Designing a minibinder for an anti-sigma factor antagonist

The chemical problem at this site is to cover a largely nonpolar, helical surface while accommodating the acidic and basic side chains around it. The target is an anti-sigma factor antagonist from Rhodospirillales, possibly a single domain of the protein, and the binder is a helical chain of 71 residues. Every structure and binding effect described here is computed, not measured.

Target sequence: MEKRGIQYRLADDGDHLTVALEGRLDFAAERQFQELLADLVVSRKRRVTFDLSGLSHIDSVGLGLLYIAREDLGKVNIALALLRPRETVLRMLELTETTKIFAITR

Starting binder sequence: SESDEGESEEERRRREAPENIAILLARQNREEGIISEADEEKIEKAAREGFDNGDLREAFKLLIRFIREGQ

Computed backbone of the complex, before any changes:
């Protein structure tokens, strides 16, 4: 059985950490994402990018997790950006006007 | 000229959008039967309080919690 929820890979570039998310950002990913976020908050990075190009799905829980991340990282002055949301994920971000809230690179 | 009055309308929309998103998602999930009307009201209250104090974390935490409990 494939691992449910989310997988991620880290690319550490000094002051900038890129987190490549793969799979689904939904309720099954909540625990793993919250653990990742706790690590990001204490990382002492200046910038964090969530690379969404491998993300196949996001729902209301996933959106909530992104907004929690924005709040938590913002409190410790880590700039958060989203990179390359695709297809249905991009459409969900657009429909909820999330593309107007986050720094997004295509 | 009028740009000296502090926050522009675009800046205000960006600041306010997370509150609106929490409320939108709560309504959608209540309409889909995933969360109750009472759950929606709690999320909306948390979103409005969070907007006033500049911290919307609780609204999104409640949204996630109630969706999880409704599944």
């Amino acid at each position: 059985m494939e691992k449910r929820g989310i997988q991620y890979r880290l690319a550490d570039d000094g002051d900038h950490l890129t987190v490549a998310l793969e799979g689904r950002l939904d309720f099954a990913a909540e625990r793993q994402f919250q653990e990742l976020l706790a690590d990001l908050v204490v990382s002492r990075k200046r910038r964090v990018t969530f690379d969404l190009s491998g993300l196949s799905h996001i729902d209301s829980v996933g959106l909530g997790l992104l907004y929690i991340a924005r709040e938590d990282l913002g409190k410790v002055n880590i700039a958060l950006a989203l990179l390359r949301p695709r297809e249905t994920v991009l459409r969900m971000l657009e429909l909820t006007e999330t593309t107007k809230i986050f720094a997004i690179t295509r | 000229s009028e740009s000296d009055e502090g926050e522009s309308e675009e800046e205000r929309r960006r600041r306010e959008a997370p509150e609106n998103i929490a409320i939108l998602l709560a309504r959608q999930n209540r309409e889909e039967g995933i969360i109750s009307e009472a759950d929606e009201e709690k999320i909306e209250k948390a979103a409005r309080e969070g907007f006033d104090n500049g911290d919307l974390r609780e609204a999104f935490k409640l949204l996630i919690r109630f969706i999880r409990e409704g599944q």

The binder's third helix lies across target V61, G64, L65, Y67 and I68, while its first helix reaches target S60, L63, Y67, T96 and I101. All mutations are in the binder. Each trial is built on and compared with the reference, meaning the best design up to that point.

Trial 1 combines L63→Y and I64→M in the third helix. Binder L63 only grazes target S60, whereas I64 rests on target E30, V61, G64 and L65. The variant is predicted to bind much less strongly. No reliable bound arrangement emerges, so there are no new contacts to read. Crowding is plausible, but it cannot be pinned on either mutation.

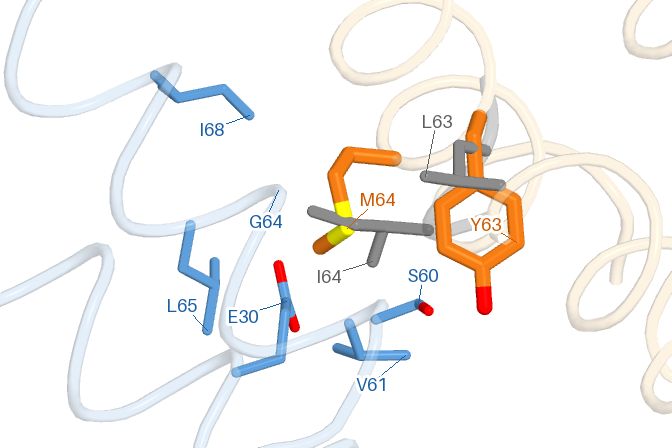
Binder L63→Y and I64→M near target S60, V61, G64 and L65, with old side chains in gray, new ones in orange and target residues in blue. Dashes in these pictures mark polar contacts in a single prediction; the description keeps to bonds found in a majority of the models.

Trial 2 pairs F60→Y with L63→F. Binder F60 lies against target G64, Y67 and I68, and binder L63 sits at the edge of target S60. On a first computed look, the pair seems to hurt binding badly. The binder again finds no dependable placement. Burying a tyrosine hydroxyl could be costly, as could fitting a ring at position 63, and the trial does not separate them.

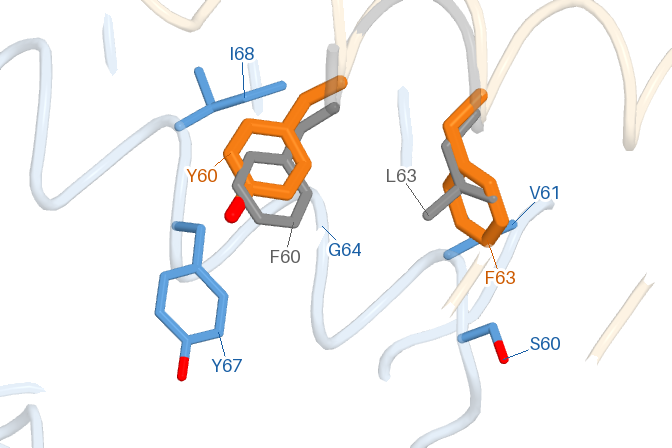
Binder F60→Y and L63→F near target S60, G64, Y67 and I68.

Trial 3 makes F60→W and Q71→N, changing the ring over target G64, Y67 and I68 and the terminal residue that leans on target F27. With these mutations, the modelled association with the target seems to deteriorate. Tryptophan keeps the same partners as phenylalanine, while the shorter asparagine makes no lasting contact. Either a poorer fit of the larger ring or the loss of target F27 could be responsible.

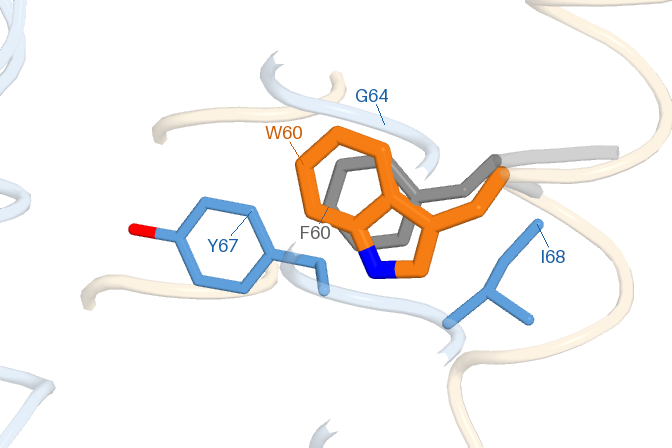
Binder F60→W beside target G64, Y67 and I68.

Trial 4 tests A38→E in the second helix, where the alanine has no regular contact with the target. The predicted grip neither tightens nor loosens appreciably. The glutamate also stays clear of the target, which probably explains why its charge is tolerated. Elsewhere, binder D55 settles against target K75, to no evident benefit. The starting design remains the reference.

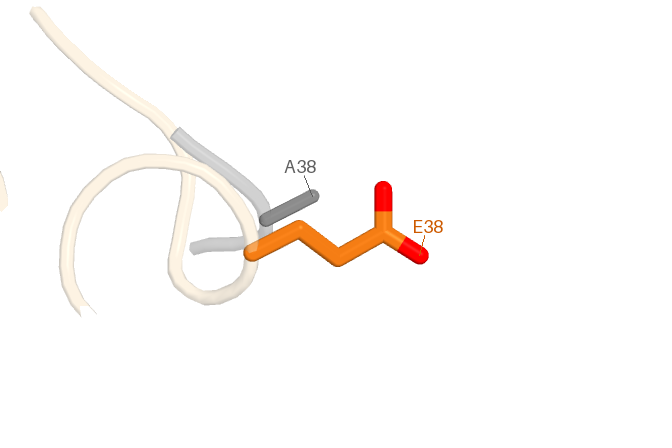
Binder A38→E, with no target residue near enough to show.

Trial 5 brings together P18→G, I64→A and R68→Y. Binder P18 touches target Y67 and I101, I64 covers the patch around target V61 and G64, and R68 forms a salt bridge with target E30. Our model estimates that the combination greatly diminishes binding. It yields no trustworthy complex. Removing nonpolar surface from both contacting helices, along with a charge pair, may be too much at once.

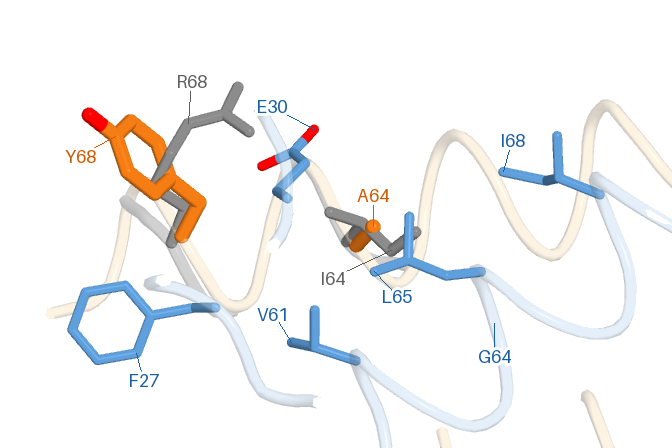
Binder I64→A and R68→Y laid onto the reference pose, near target F27, E30, V61 and G64.

Trial 6 makes A17→L in the first helix, where the alanine touches target I101. The variant is expected to bind about as strongly as the reference. Leucine extends to target E97 and K100 as well as I101, but binder P18 loses target Y67. The gain and loss may offset each other, and the mutation is not kept here.

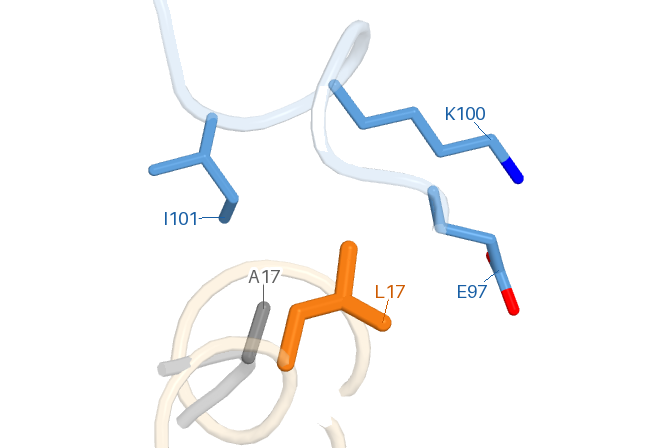
Binder A17→L beside target E97, K100 and I101.

Trial 7 tries L56→R at the start of the third helix, where the leucine brushes target E71. The calculation suggests that the change is binding-neutral. Arginine forms a salt bridge with target E71, and neighbouring binder R57 moves against that glutamate too. However, R57 loses its packing on target I68 and D72, and binder A17 leaves target I101. The new charge pair seems to come at the expense of existing contacts, and the reference stands.

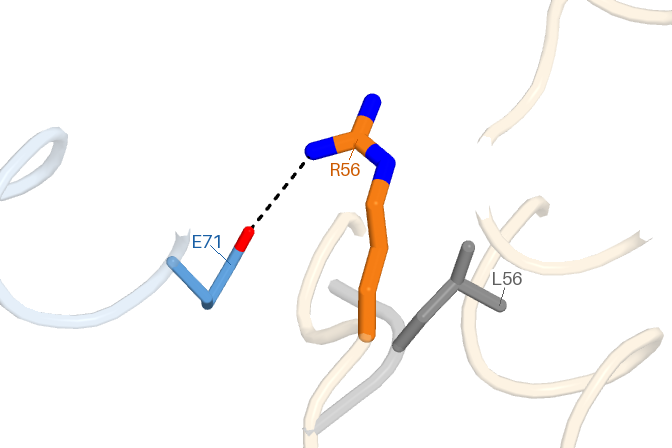
Binder L56→R beside target E71.

Trial 8 makes I64→F alone, at the position covering target E30, V61, G64 and L65. With this mutation, the predicted association deteriorates sharply. The ring keeps those partners and adds target I68, yet distant contacts suffer. Binder A17 leaves target I101, P18 leaves target Y67, and D55 loses its salt bridge to target K75, which now has the like charge of binder R57 nearby. The ring probably shifts the whole binder, suggesting that this patch demands a close match in shape.

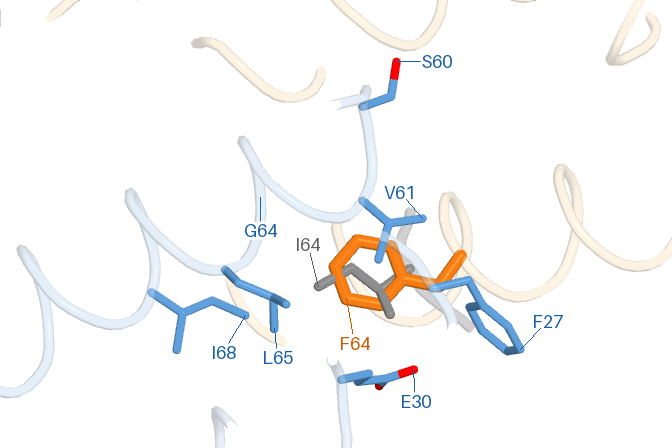
Binder I64→F among target E30, V61, G64, L65 and I68.

Trial 9 combines L25→E and R57→M. Binder L25 rests on target S60 and L63, while R57 lies along target I68 and D72 and pairs with the aspartate's charge. The variant's computed grip loosens drastically, and no credible binding pose is found. Placing a carboxylate against a leucine and removing a salt bridge are both plausible costs.

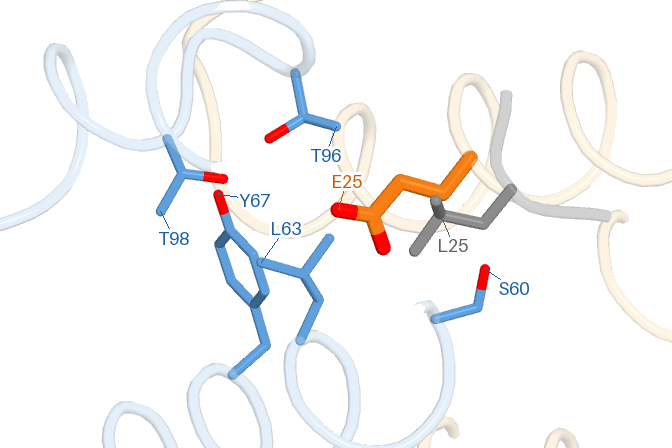
Binder L25→E laid onto the reference pose, near target S60, L63 and T96.

Trial 10 makes I21→Y, R57→I and I64→M. The original binder residues meet target Y67, target I68 and D72, and the target V61 patch, respectively. Our model estimates a large loss of binding and cannot place the binder with confidence. Methionine at 64 and the removal of R57 have each appeared in another unfavorable combination, which raises suspicion without isolating either.

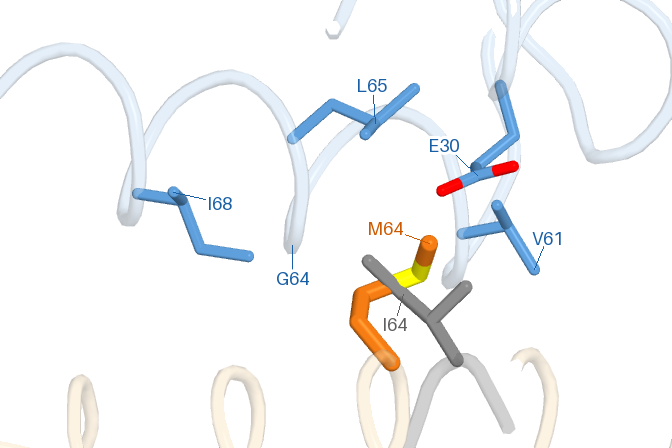
Binder I64→M among target E30, V61, G64, L65 and I68.

Trial 11 tests L25→F, replacing the first-helix leucine that sits on target S60 and L63. The variant is computed to bind far less strongly. Phenylalanine touches the same residues, but binder A17 loses target I101 and binder R57 no longer lies against target D72. The position seems to need a good fit as well as nonpolar character, with the ring perhaps nudging the binder out of place.

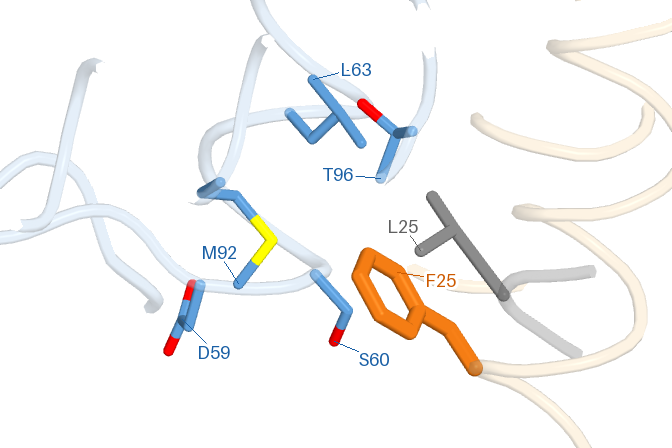
Binder L25→F beside target S60, L63 and T96.

Trial 12 makes D55→S in the loop before the third helix. The aspartate forms a salt bridge with target K75 but also sits close to the negative charge of target E71. In the prediction, this change seems to help binding. Serine hydrogen-bonds to target E71, and binder R57 gains a backbone hydrogen bond to the same residue. Replacing repulsion with hydrogen bonding apparently outweighs the lost salt bridge. This variant becomes the reference.

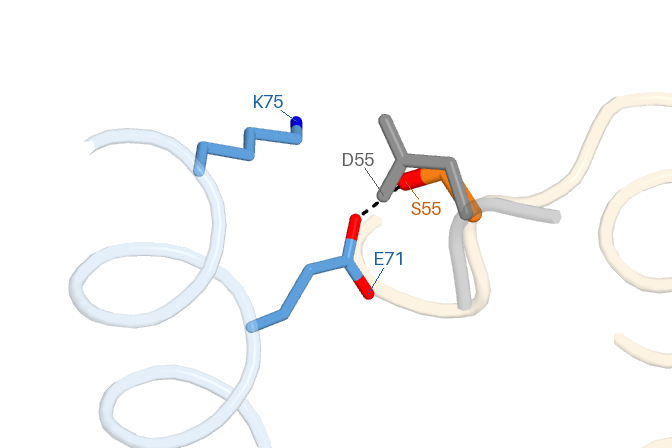
Binder D55→S beside target E71 and K75.

Trial 13 tries I67→M, where the third-helix isoleucine rests on target V61. With methionine, the modelled association seems to deteriorate. The contact with target V61 persists and nothing else visibly changes, so the contacts do not explain the result. A flexible chain may simply fit less snugly than a branched one.

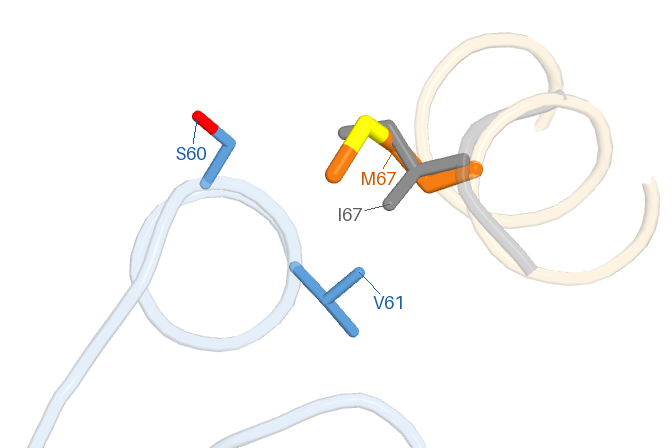
Binder I67→M beside target S60 and V61.

Trial 14 combines A17→L, I21→Y and K61→I. Binder A17 touches target I101, I21 lies on target Y67, and K61 just reaches target I68. The predicted grip loosens greatly. The tyrosine leaves target Y67 for L63, T96, T98 and I101, hydrogen-bonding to T98, and binder I61 settles on target I68. Meanwhile binder L17 has no stable partner and I64 loses target G64. The bulky tyrosine may displace the binder, although no variant tests it alone.

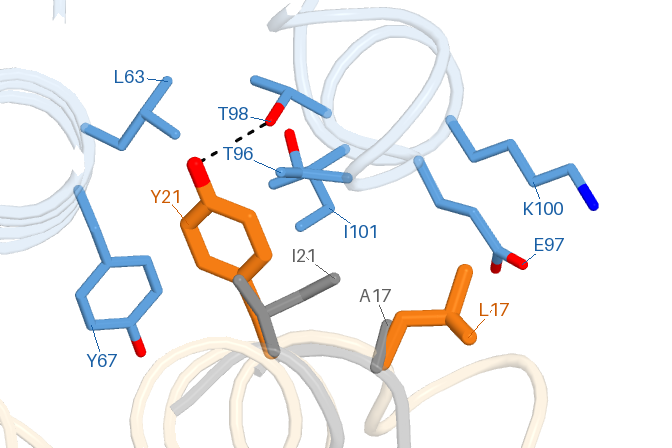
Binder I21→Y and A17→L near target L63, Y67, T96, T98 and I101.

Trial 15 makes F60→I, changing the residue that spans target G64, Y67 and I68. Our model estimates that this diminishes binding. Isoleucine keeps target G64 and I68 but misses Y67. Binder R57 also loses its packing on target I68 and D72 and its backbone hydrogen bond to target E71. Phenylalanine's flat ring probably suits the space over the glycine and helps seat the nearby arginine.

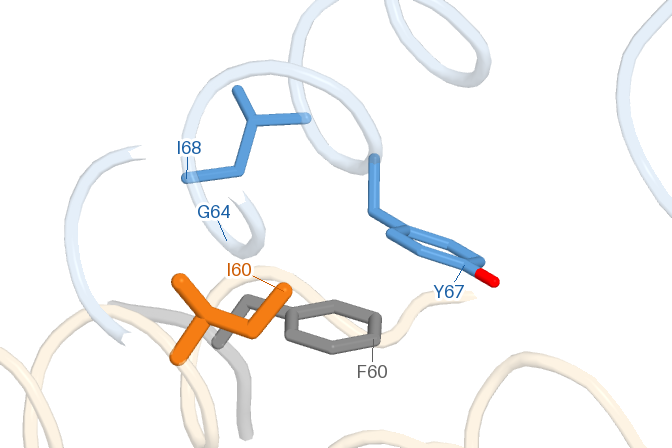
Binder F60→I beside target G64, Y67 and I68.

Trial 16 makes A17→L, K61→A and R68→L. These binder positions start with a contact to target I101, a glancing touch on target I68 and a salt bridge to target E30, respectively. The variant is predicted to bind more strongly. Binder L17 lies on target K100 and I101, A61 stays marginal, and L68 rests on target F27 and E30. Nonpolar contact with F27 may be worth more than the salt bridge. A17→L was neutral alone on the starting design, which points toward the other mutations without settling the credit. All three enter the reference.

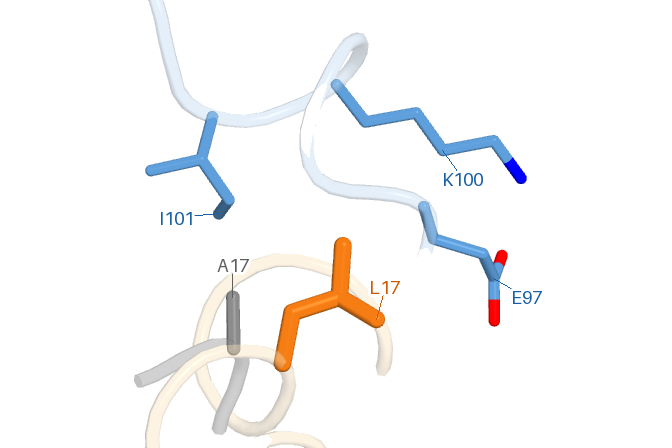
Binder A17→L beside target E97, K100 and I101.

Trial 17 tests N20→L at a first-helix position with no sustained target contact. By computation, the mutation seems binding-neutral. Leucine finds no partner either, so its added nonpolar surface presumably goes unused. It is not retained.

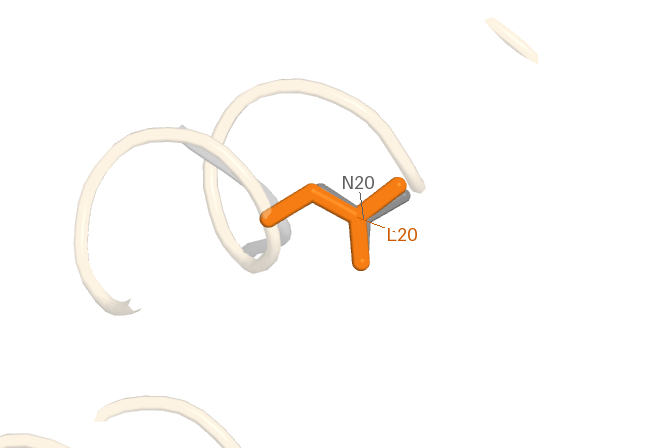
Binder N20→L, with no target residue within drawing range.

Trial 18 pairs R14→H with R57→Q. Binder R14 skims target K100 and I101. Binder R57 lies along target I68 and D72, forms a salt bridge with D72 and a backbone hydrogen bond with E71, and sits near the like charge of K75. With these mutations, the predicted association deteriorates markedly. Histidine remains peripheral. Glutamine keeps target I68 and the backbone bond, and hydrogen-bonds to target D72 and K75. Those neutral bonds probably cannot replace the salt bridge, though a cost from R14→H is not excluded.

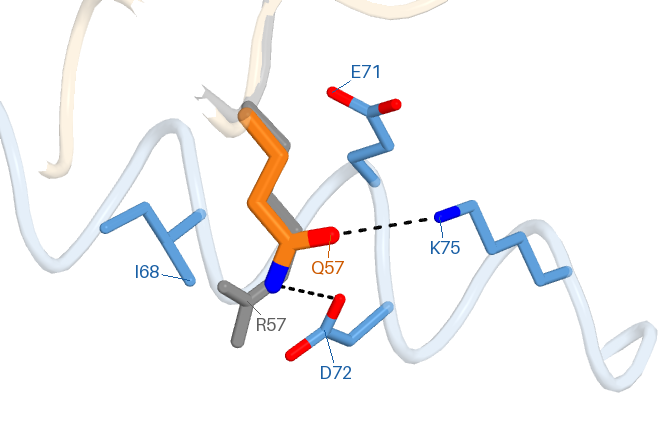
Binder R57→Q beside target I68, E71, D72 and K75.

Trial 19 combines P18→T and E37→K. In the current reference, binder P18 touches target I101, while E37 in the second helix has no steady partner. The modelled grip tightens. Threonine rests on target Y67, binder R14 now lies against target I101, and the new lysine stays off the target. Replacing proline may let the first helix seat better, but an indirect effect of the charge reversal is also possible. Both mutations are kept.

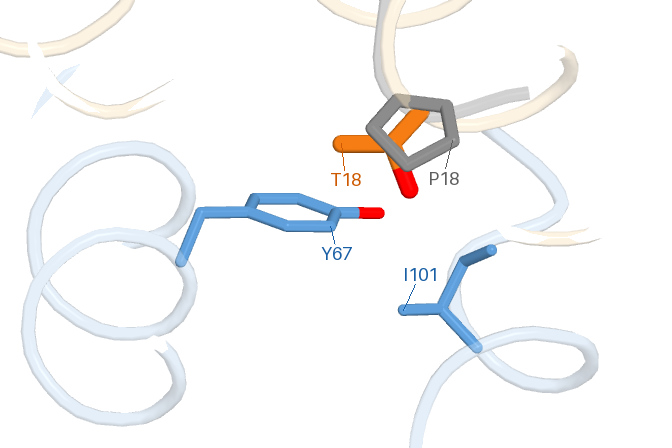
Binder P18→T beside target Y67 and I101.

The design from trial 19 is the best overall, carrying A17→L, P18→T, E37→K, D55→S, K61→A and R68→L. It is predicted to bind far better than the start, with a confidently modelled interface.

Final binder sequence: SESDEGESEEERRRRELTENIAILLARQNREEGIISKADEEKIEKAAREGFDNGSLREAFALLIRFILEGQ

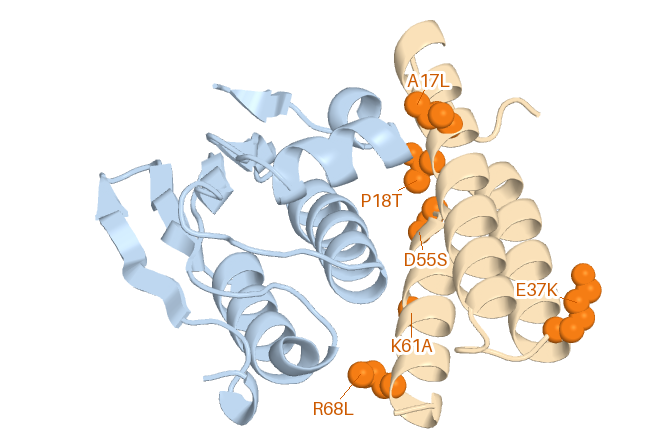
The final complex, with the target in pale blue, the binder in pale orange and side chains that differ from the start as orange spheres.

The predictions favor a closely fitted nonpolar core on this target. Binder F60 spans target G64, Y67 and I68, binder I64 covers target V61, G64 and L65, binder I67 meets target V61, and binder L25 meets target L63. Single mutations support keeping all four: aromatic rings at 25 or 64 are predicted to cost the most, with isoleucine at 60 and methionine at 67 also unfavorable. Binder I21 on target Y67, L63 at the interface edge and Q71 on target F27 are also best kept, though their replacements were tested only in combinations.

At the acidic edge, the predictions favor a small, neutral hydrogen-bonding side chain at binder 55, facing target E71, and disfavor aspartate there. Arginine at binder 57 appears valuable against target D72, since every combination removing it fares much worse. Binder N29 supplies a hydrogen bond to target S60 but was never varied.

Around the rim, the favored combinations place binder L68 on target F27, L17 by target K100 and I101, and T18 on target Y67, with individual contributions uncertain. Single changes at positions away from the target offer no predicted gain. Above all, the predictions warn against adding bulk in the core, where a side chain can keep or gain local partners while contacts elsewhere are lost.